# Designing a nanobody against a cupin domain protein

The target was a cupin domain protein from Eubacteriales, possibly one domain of a longer chain. Its binding site combined charged residues, a pair of prolines and a hydrophobic patch.

Target sequence: MYRRQEDIRVRNVEHLKDGDGTLTFYDWLLPEEAPGHGKVFSKLVIPKGCSIGYHEHDGEFETYYVLSGEALVNDNGKELILHPGDMHMCQSGAGHGVRNEKEEDLVMMIMILHELSEQDKGSNQE

Starting nanobody: QVQLQESGGGLVQAGGSLRLSCAASGSTSGIEYMGWYRQAPGKQREFVAISGSTGNVPAGSVKGRFTISRDNAKNTVYLQMNSLEPEDTAVYYCNVFIIYDDYWGQGTQVTVSA

Folding the sequences together gives this model.
Amino acid sequence: MYRRQEDIRVRNVEHLKDGDGTLTFYDWLLPEEAPGHGKVFSKLVIPKGCSIGYHEHDGEFETYYVLSGEALVNDNGKELILHPGDMHMCQSGAGHGVRNEKEEDLVMMIMILHELSEQDKGSNQE
Amino acid sequence: QVQLQESGGGLVQAGGSLRLSCAASGSTSGIEYMGWYRQAPGKQREFVAISGSTGNVPAGSVKGRFTISRDNAKNTVYLQMNSLEPEDTAVYYCNVFIIYDDYWGQGTQVTVSA
């Protein structure tokens, strides 16, 4: 399957995880199109001063891959800055958040994937 | 904010059938998908079936035996389980996804005896 840019679902989400401002999601894949594998498959645009509030993951992990701008990430209580081409993953049992403090939009590819079941791999993933 | 009420579990003989249901209430606007997972003792929670805007998808292990359906007017998802086998014994969890968050029911026990 494929999806052209004009057919991608767009969501505007306010105060995600008690964060600041309005974020724009471009959902290139829907959860039922990757059934049981994950729940978020999106390009995310975070304007100046906007954020995803700090939150935790359980039974899933989340990745950020920075396309443009700079990401100020709170990684399990530690601050780090990501630049274009950098990545971050929040593992199950940990928490994170992200903020854009720069003038340019922060643009990232994000995914939330479920931990693999015993049927798929026969092992737990930490 | 969202409450999930599961029902329909129980004890059944192998080859039998059960129908699970799960009603969502509270802040239910924006439900993206509803689904079912299960967890057997000592195992990881595993995917059973999902109902989304583009269709219904069972896990490969239950395809042809289990059917998911959904009544959007009632915010209720159903799991029809046919040709049940002892390995289907598990706690079955209702799952609802809204925006960025999963919501889970308390689970309902399904026990399949030989």

Every structure and binding outcome here was computed rather than measured. Numbering runs sequentially along each chain, without an antibody scheme.

Each candidate was built from the working design, the best so far, and compared with it. Substitutions were always in the binder, and the partners they touched were in the target.

## 1. Gly55, Tyr100 and Asp102

The first candidate combined Gly55 to Pro in CDR2 with Tyr100 to Ala and Asp102 to Ile in CDR3. Gly55 had grazed target Glu32, and Asp102 had a salt bridge to Lys39. Tyr100 had rested against Leu16, Lys17, Phe25, Val40 and Ile112, hydrogen-bonding to Glu62.

It ranked far lower, and no reliable complex emerged. Losing both a large ring and a charge pair plausibly contributed.

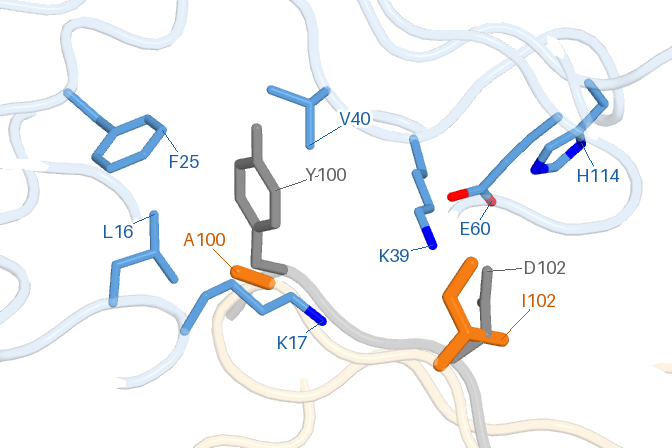
Tyr100 to Ala and Asp102 to Ile, overlaid on the earlier pose near target Phe25 and Lys39, with old side chains gray, new ones orange and target residues blue. Each close-up shows one of several predicted models, with close polar atoms joined by dashes; the discussion ignores those that don't recur across predictions.

## 2. Ser53, Gly55 and Tyr100

Next came Ser53 to Thr, Gly55 to Lys and Tyr100 to Phe. Ser53 had hydrogen-bonded to target Glu32, which Gly55 only brushed, while Tyr100 occupied the hydrophobic patch.

Predicted binding was improved, and this became the working design. Thr53 kept the hydrogen bonds, and Lys55 reached target Glu32 and Glu33, perhaps suiting their negative charge. Phe100 stayed on the patch without the Glu62 bond.

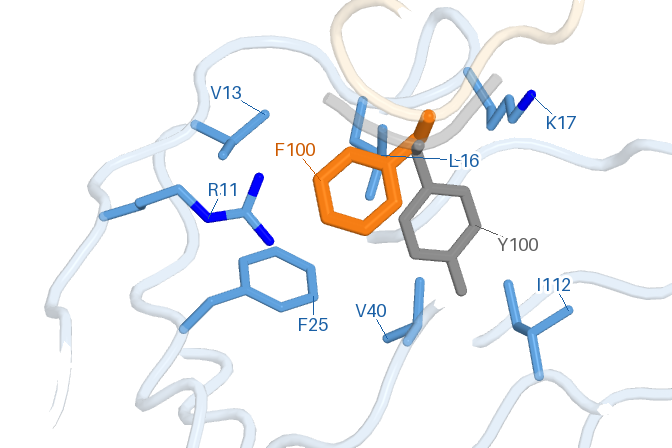
Tyr100 to Phe beside target Leu16, Phe25 and Val40.

## 3. Glu32 and Phe100

The binder's Glu32 to Asp, in CDR1, was paired with Phe100 to Tyr. The glutamate had bridged to target Arg9 and Arg11, and the phenyl ring had touched Arg11, Leu16, Phe25 and Val40.

The candidate ranked higher and became the working design, retaining Thr53 and Lys55. Asp32 bridged only to Arg9, but Tyr100 regained Glu62 and Ile112, and Ile99 recovered a backbone hydrogen bond to Arg11. The restored hydroxyl may explain the gain, though neither substitution was tested alone.

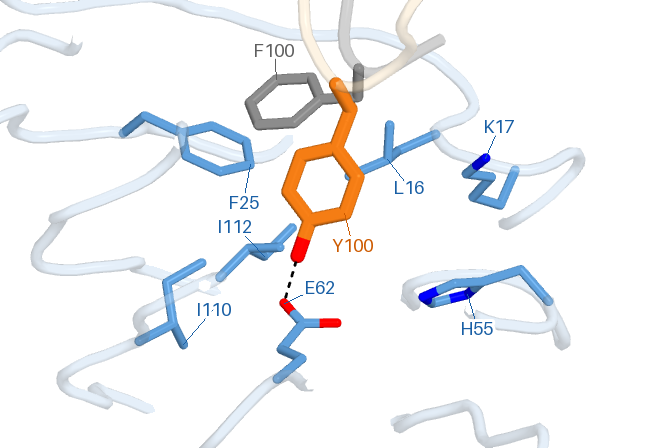
Phe100 to Tyr among target Phe25, Glu62 and Ile112.

## 4. Thr53 and Ile99

Thr53 to Ile accompanied Ile99 to Glu. The threonine had hydrogen-bonded to target Glu32, and the CDR3 isoleucine had lain against Val13.

Predicted binding was reduced. Ile53 touched Arg9 and Leu30 but lost the side-chain hydrogen bond. Glu99 preserved the old contacts, although a charge beside Val13 may have been unfavorable.

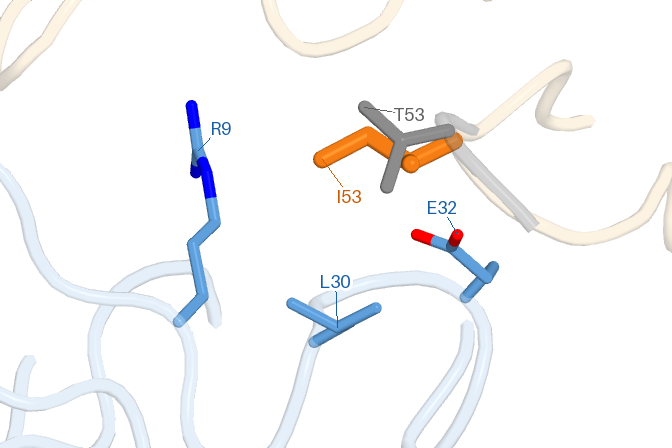
Thr53 to Ile near target Arg9, Leu30 and Glu32.

## 5. Gly52, Thr54 and Asp102

This candidate carried Gly52 to Ser, Thr54 to Ile and Asp102 to Asn. Gly52 had skimmed target Glu32, Thr54 had hydrogen-bonded to it and touched Leu30, and Asp102 had paired with Lys39.

The set was predicted to be severely damaging, with no dependable pose. Removing a hydroxyl and a charge could have weakened separate anchors at once.

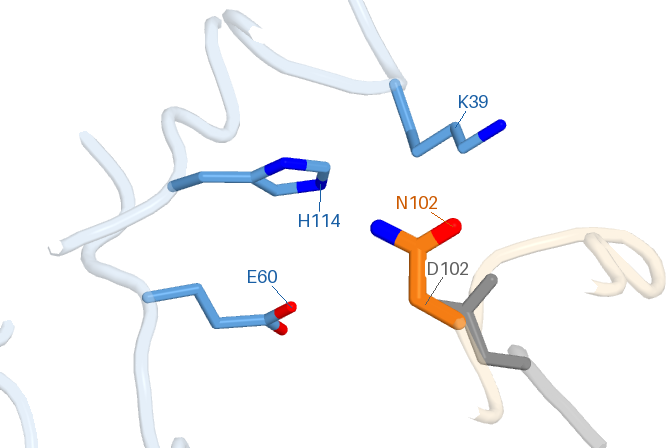
Asp102 to Asn near target Lys39, Glu60 and His114.

## 6. Asp32, Lys55 and Ile99

Here the substitutions were Asp32 to Glu, Lys55 to Arg and Ile99 to Ala. Asp32 had paired with target Arg9, Lys55 had met Glu32 and Glu33, and Ile99 had engaged Arg11 and Val13.

The candidate ranked lower. It gained salt bridges to target Arg11 and Glu33, but Ala99 lost the isoleucine's contacts and merely grazed Leu16. That loss may have outweighed the added charge pairs.

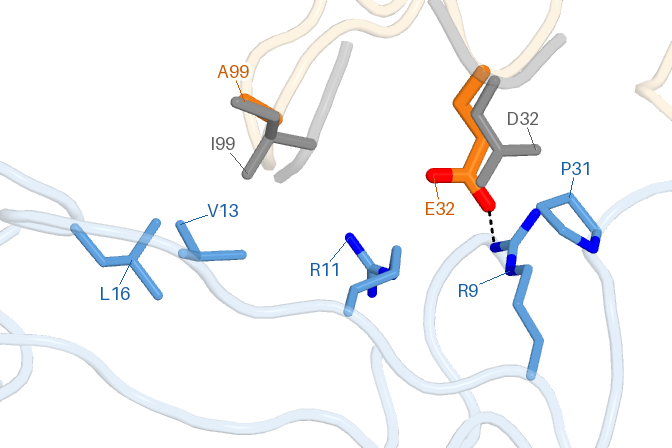
Asp32 to Glu and Ile99 to Ala near target Arg9, Arg11 and Val13.

## 7. Thr53, Thr54 and Lys55

CDR2 received Thr53 to Arg, Thr54 to Gly and Lys55 to Gly. All three original residues had gathered around target Glu32.

Predicted binding was sharply reduced. The backbone hydrogen bonds survived, but both hydroxyl bonds and the lysine's packing disappeared, and Arg53 approached the like-charged Arg9. Adjacent glycines may also have loosened the loop.

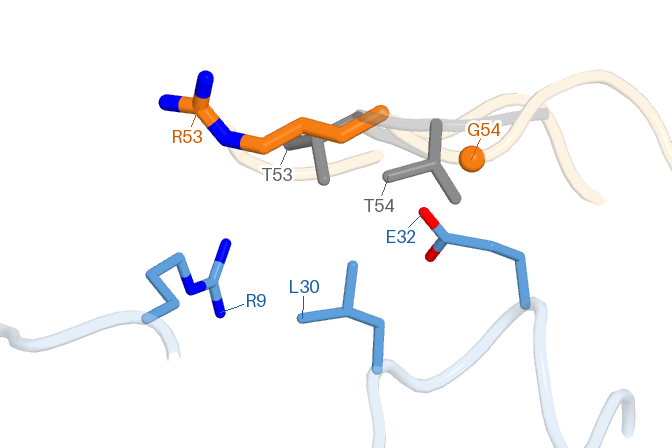
Thr53 to Arg and Thr54 to Gly beside target Arg9, Leu30 and Glu32.

## 8. Tyr33 and Asp101

Tyr33 to Gln was combined with Asp101 to Asn. The CDR1 tyrosine had leaned on target Pro31 and Lys39, and the aspartate had a salt bridge to Lys17.

This pair ranked far lower. Gln33 hardly reached the target, and Asn101 offered Lys17 only a hydrogen bond. Either the missing ring or the missing charge could have been responsible.

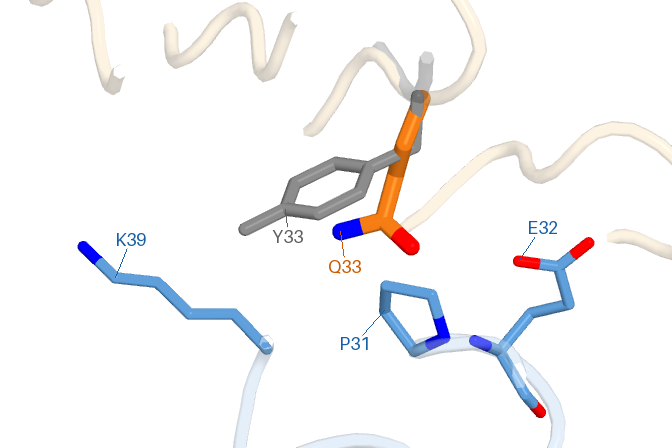
Tyr33 to Gln near target Pro31, Glu32 and Lys39.

## 9. Ile50 and Ile99

The next pair was Ile50 to Ala and Ile99 to Gln. Ile50, in CDR2, had covered target Pro31 and Glu32, while Ile99 had met Arg11 and Val13.

A large reduction in predicted binding followed. Ala50 made no lasting contact, Gln99 only skimmed its partners, and Tyr33 lost Lys39. Alanine was probably too small to fill the space beside Pro31.

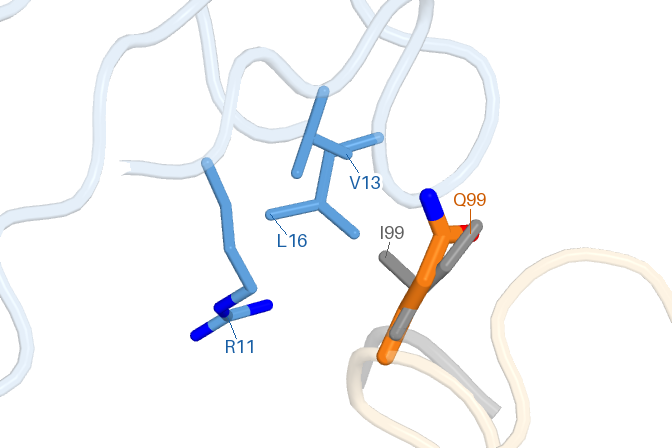
Ile99 to Gln near target Arg11, Val13 and Leu16.

## 10. Gly52, Thr53 and Tyr100

Gly52 to Lys, Thr53 to Asp and Tyr100 to Ile came together. The first two positions had faced target Glu32, and the tyrosine had joined the hydrophobic patch to Glu62.

The combination was predicted to be strongly damaging. Lys52 sat near the positive Arg9, and Asp53 lost contact, perhaps repelled by target Glu32. Ile100 still touched the patch but could not hydrogen-bond to Glu62.

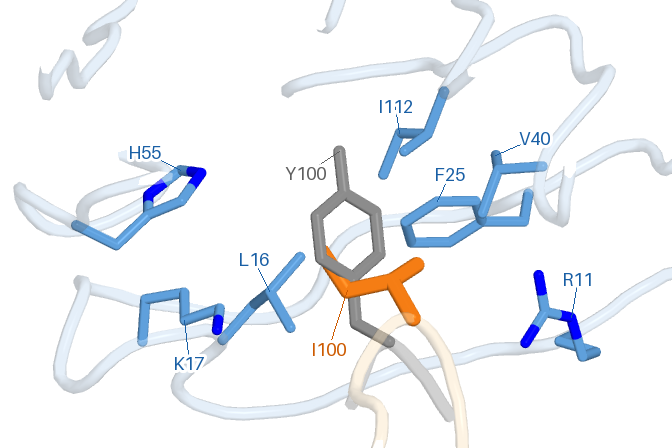
Tyr100 to Ile among target Leu16, Phe25, Val40 and Ile112.

## 11. Thr53 and Lys55

Thr53 to Ser and Lys55 to Gly restored the starting CDR2. The threonine had hydrogen-bonded to target Glu32, and the lysine had lain along Glu32 and Glu33.

The candidate ranked lower. Ser53 made the same hydrogen bonds, whereas Gly55 gave up nearly all contact. This supported the threonine and lysine as a pair, with lysine the likelier contributor.

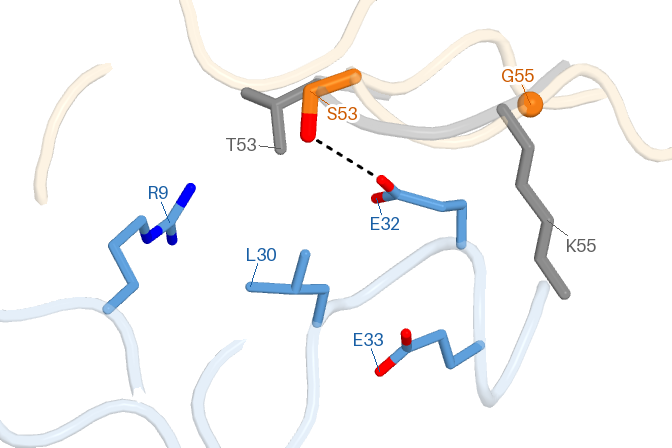
Thr53 to Ser and Lys55 to Gly near target Glu32 and Glu33.

## 12. Asp32, Ile99 and Asp101

This candidate introduced Asp32 to Glu, Ile99 to Tyr and Asp101 to Pro. The aspartates had paired with target Arg9 and Lys17 respectively, and Ile99 had contacted Arg11 and Val13.

It ranked far lower and gave no trustworthy pose. Proline removed a charge and may have distorted CDR3, while tyrosine may have crowded it.

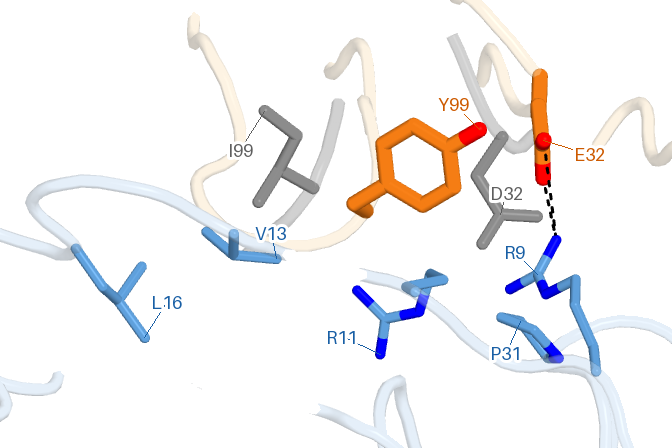
Ile99 to Tyr and Asp32 to Glu near target Arg9, Arg11 and Val13.

## 13. Asp32 and Thr53

Asp32 to Glu was now paired with Thr53 to Arg. The aspartate had bridged to target Arg9, and the threonine had hydrogen-bonded to target Glu32.

Predicted binding was essentially unchanged, so the working design stayed. The new glutamate bridged to both Arg9 and Arg11, possibly offsetting the lost hydroxyl. Arg53 rested against Arg9 despite their like charges, suggesting that the glycines mattered more in candidate 7.

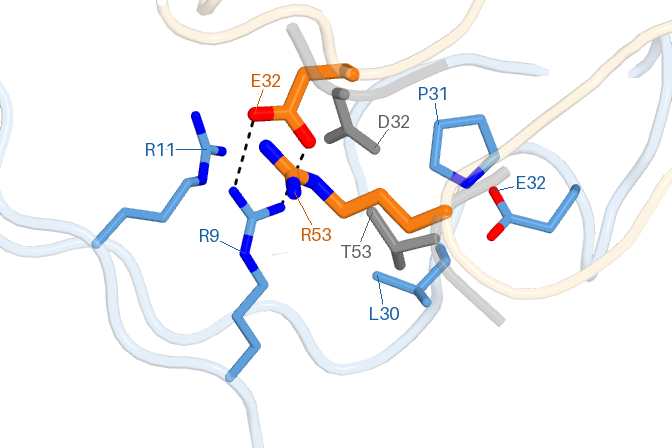
Thr53 to Arg and Asp32 to Glu around target Arg9, Arg11 and Glu32.

## 14. Asp32 and Ile99

Asp32 to Leu joined Ile99 to Asn. The old residues had supplied the salt bridge to target Arg9 and the contacts with Arg11 and Val13.

Both together were predicted to be tolerated, leaving the working design in place. Leu32 leaned on Arg11, Asn99 kept the backbone hydrogen bond, and Thr53 gained a hydrogen bond to Arg9. Apparently neither the salt bridge nor the Val13 contact was indispensable.

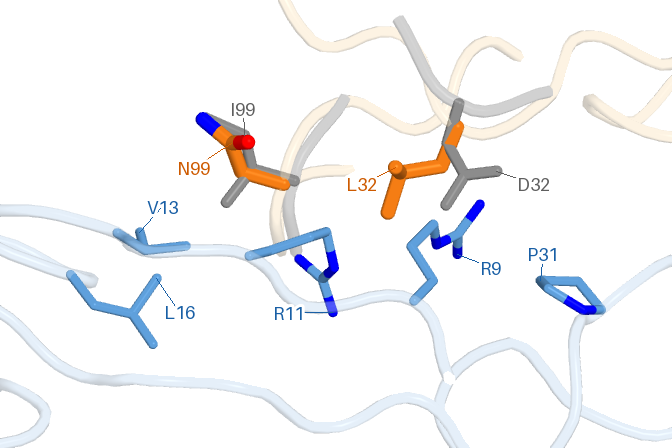
Ile99 to Asn and Asp32 to Leu near target Arg9, Arg11 and Val13.

## 15. Ile99 and Asp101

CDR3 received Ile99 to Gly and Asp101 to Pro. These positions flanked Tyr100, holding target Arg11 and Val13 on one side and Lys17 on the other.

Predicted binding was greatly reduced. Gly99 retained the backbone hydrogen bond, but Pro101 made no stable contact and Tyr100 no longer packed against Glu62. The lost salt bridge and an altered loop shape were both plausible causes.

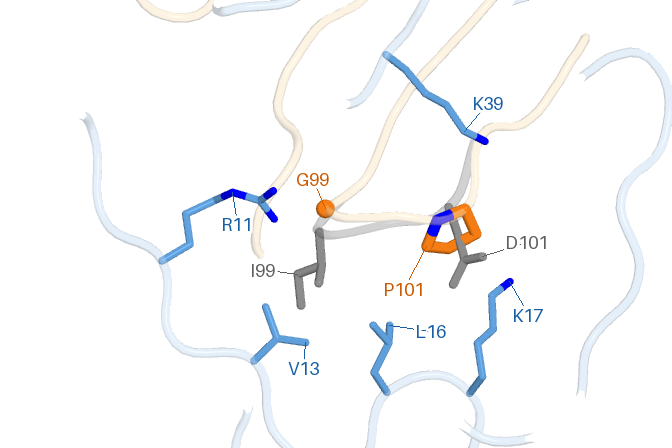
Ile99 to Gly and Asp101 to Pro near target Arg11, Val13 and Lys17.

## 16. Ile50 and Tyr100

Ile50 to Tyr was combined with Tyr100 to Phe. Ile50 had sat against target Pro31 and Glu32, and Tyr100 had reached across the patch to Glu62.

The candidate ranked far lower. Tyr50 touched Pro31 and Pro35, Tyr33 lost Lys39, and Phe100 gave up Glu62 and Ile112. Since candidate 2 had accommodated phenylalanine, the bulk of Tyr50 probably added to the damage.

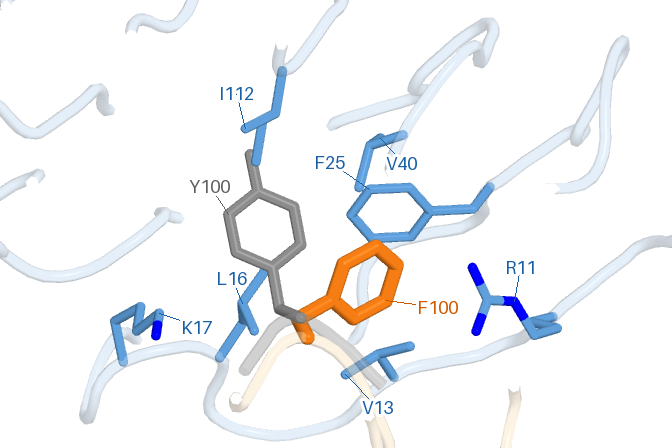
Tyr100 to Phe beside target Arg11, Leu16, Phe25 and Val40.

## The final design and what the target favored

Candidate 3 was the best overall, ranking far higher than the start with a confidently predicted interface. It carried Glu32 to Asp, Ser53 to Thr and Gly55 to Lys.

Final nanobody: QVQLQESGGGLVQAGGSLRLSCAASGSTSGIDYMGWYRQAPGKQREFVAISGTTKNVPAGSVKGRFTISRDNAKNTVYLQMNSLEPEDTAVYYCNVFIIYDDYWGQGTQVTVSA

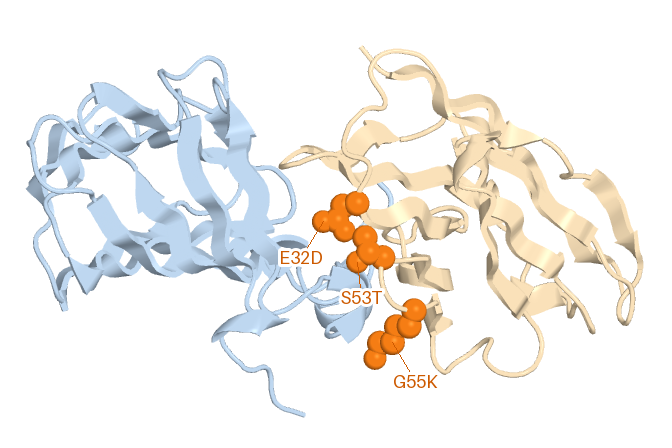
The final complex, with the target pale blue, the binder pale orange and side chains that differ from the start as orange spheres.

The predictions favored an aromatic ring at binder position 100, preferably tyrosine, covering the target's hydrophobic patch and reaching Glu62. They also favored Asp101 and Asp102 opposite target Lys17 and Lys39, with Tyr33 and the medium-sized Ile50 against Pro31. In CDR2, they preferred small hydroxyl-bearing residues at 53 and 54 and lysine at 55, facing target Glu32 and Glu33.

Binder positions 32 and 99 allowed some variety, although every candidate that lost the backbone bond to Arg11 without retaining Ile99 ranked lower. Because substitutions came in groups, these preferences remained inferences. The predictions argued against shrinking or enlarging Ile50, stripping CDR2 to glycines, removing the CDR3 charges, placing proline at 101, or giving up the rings at 33 and 100.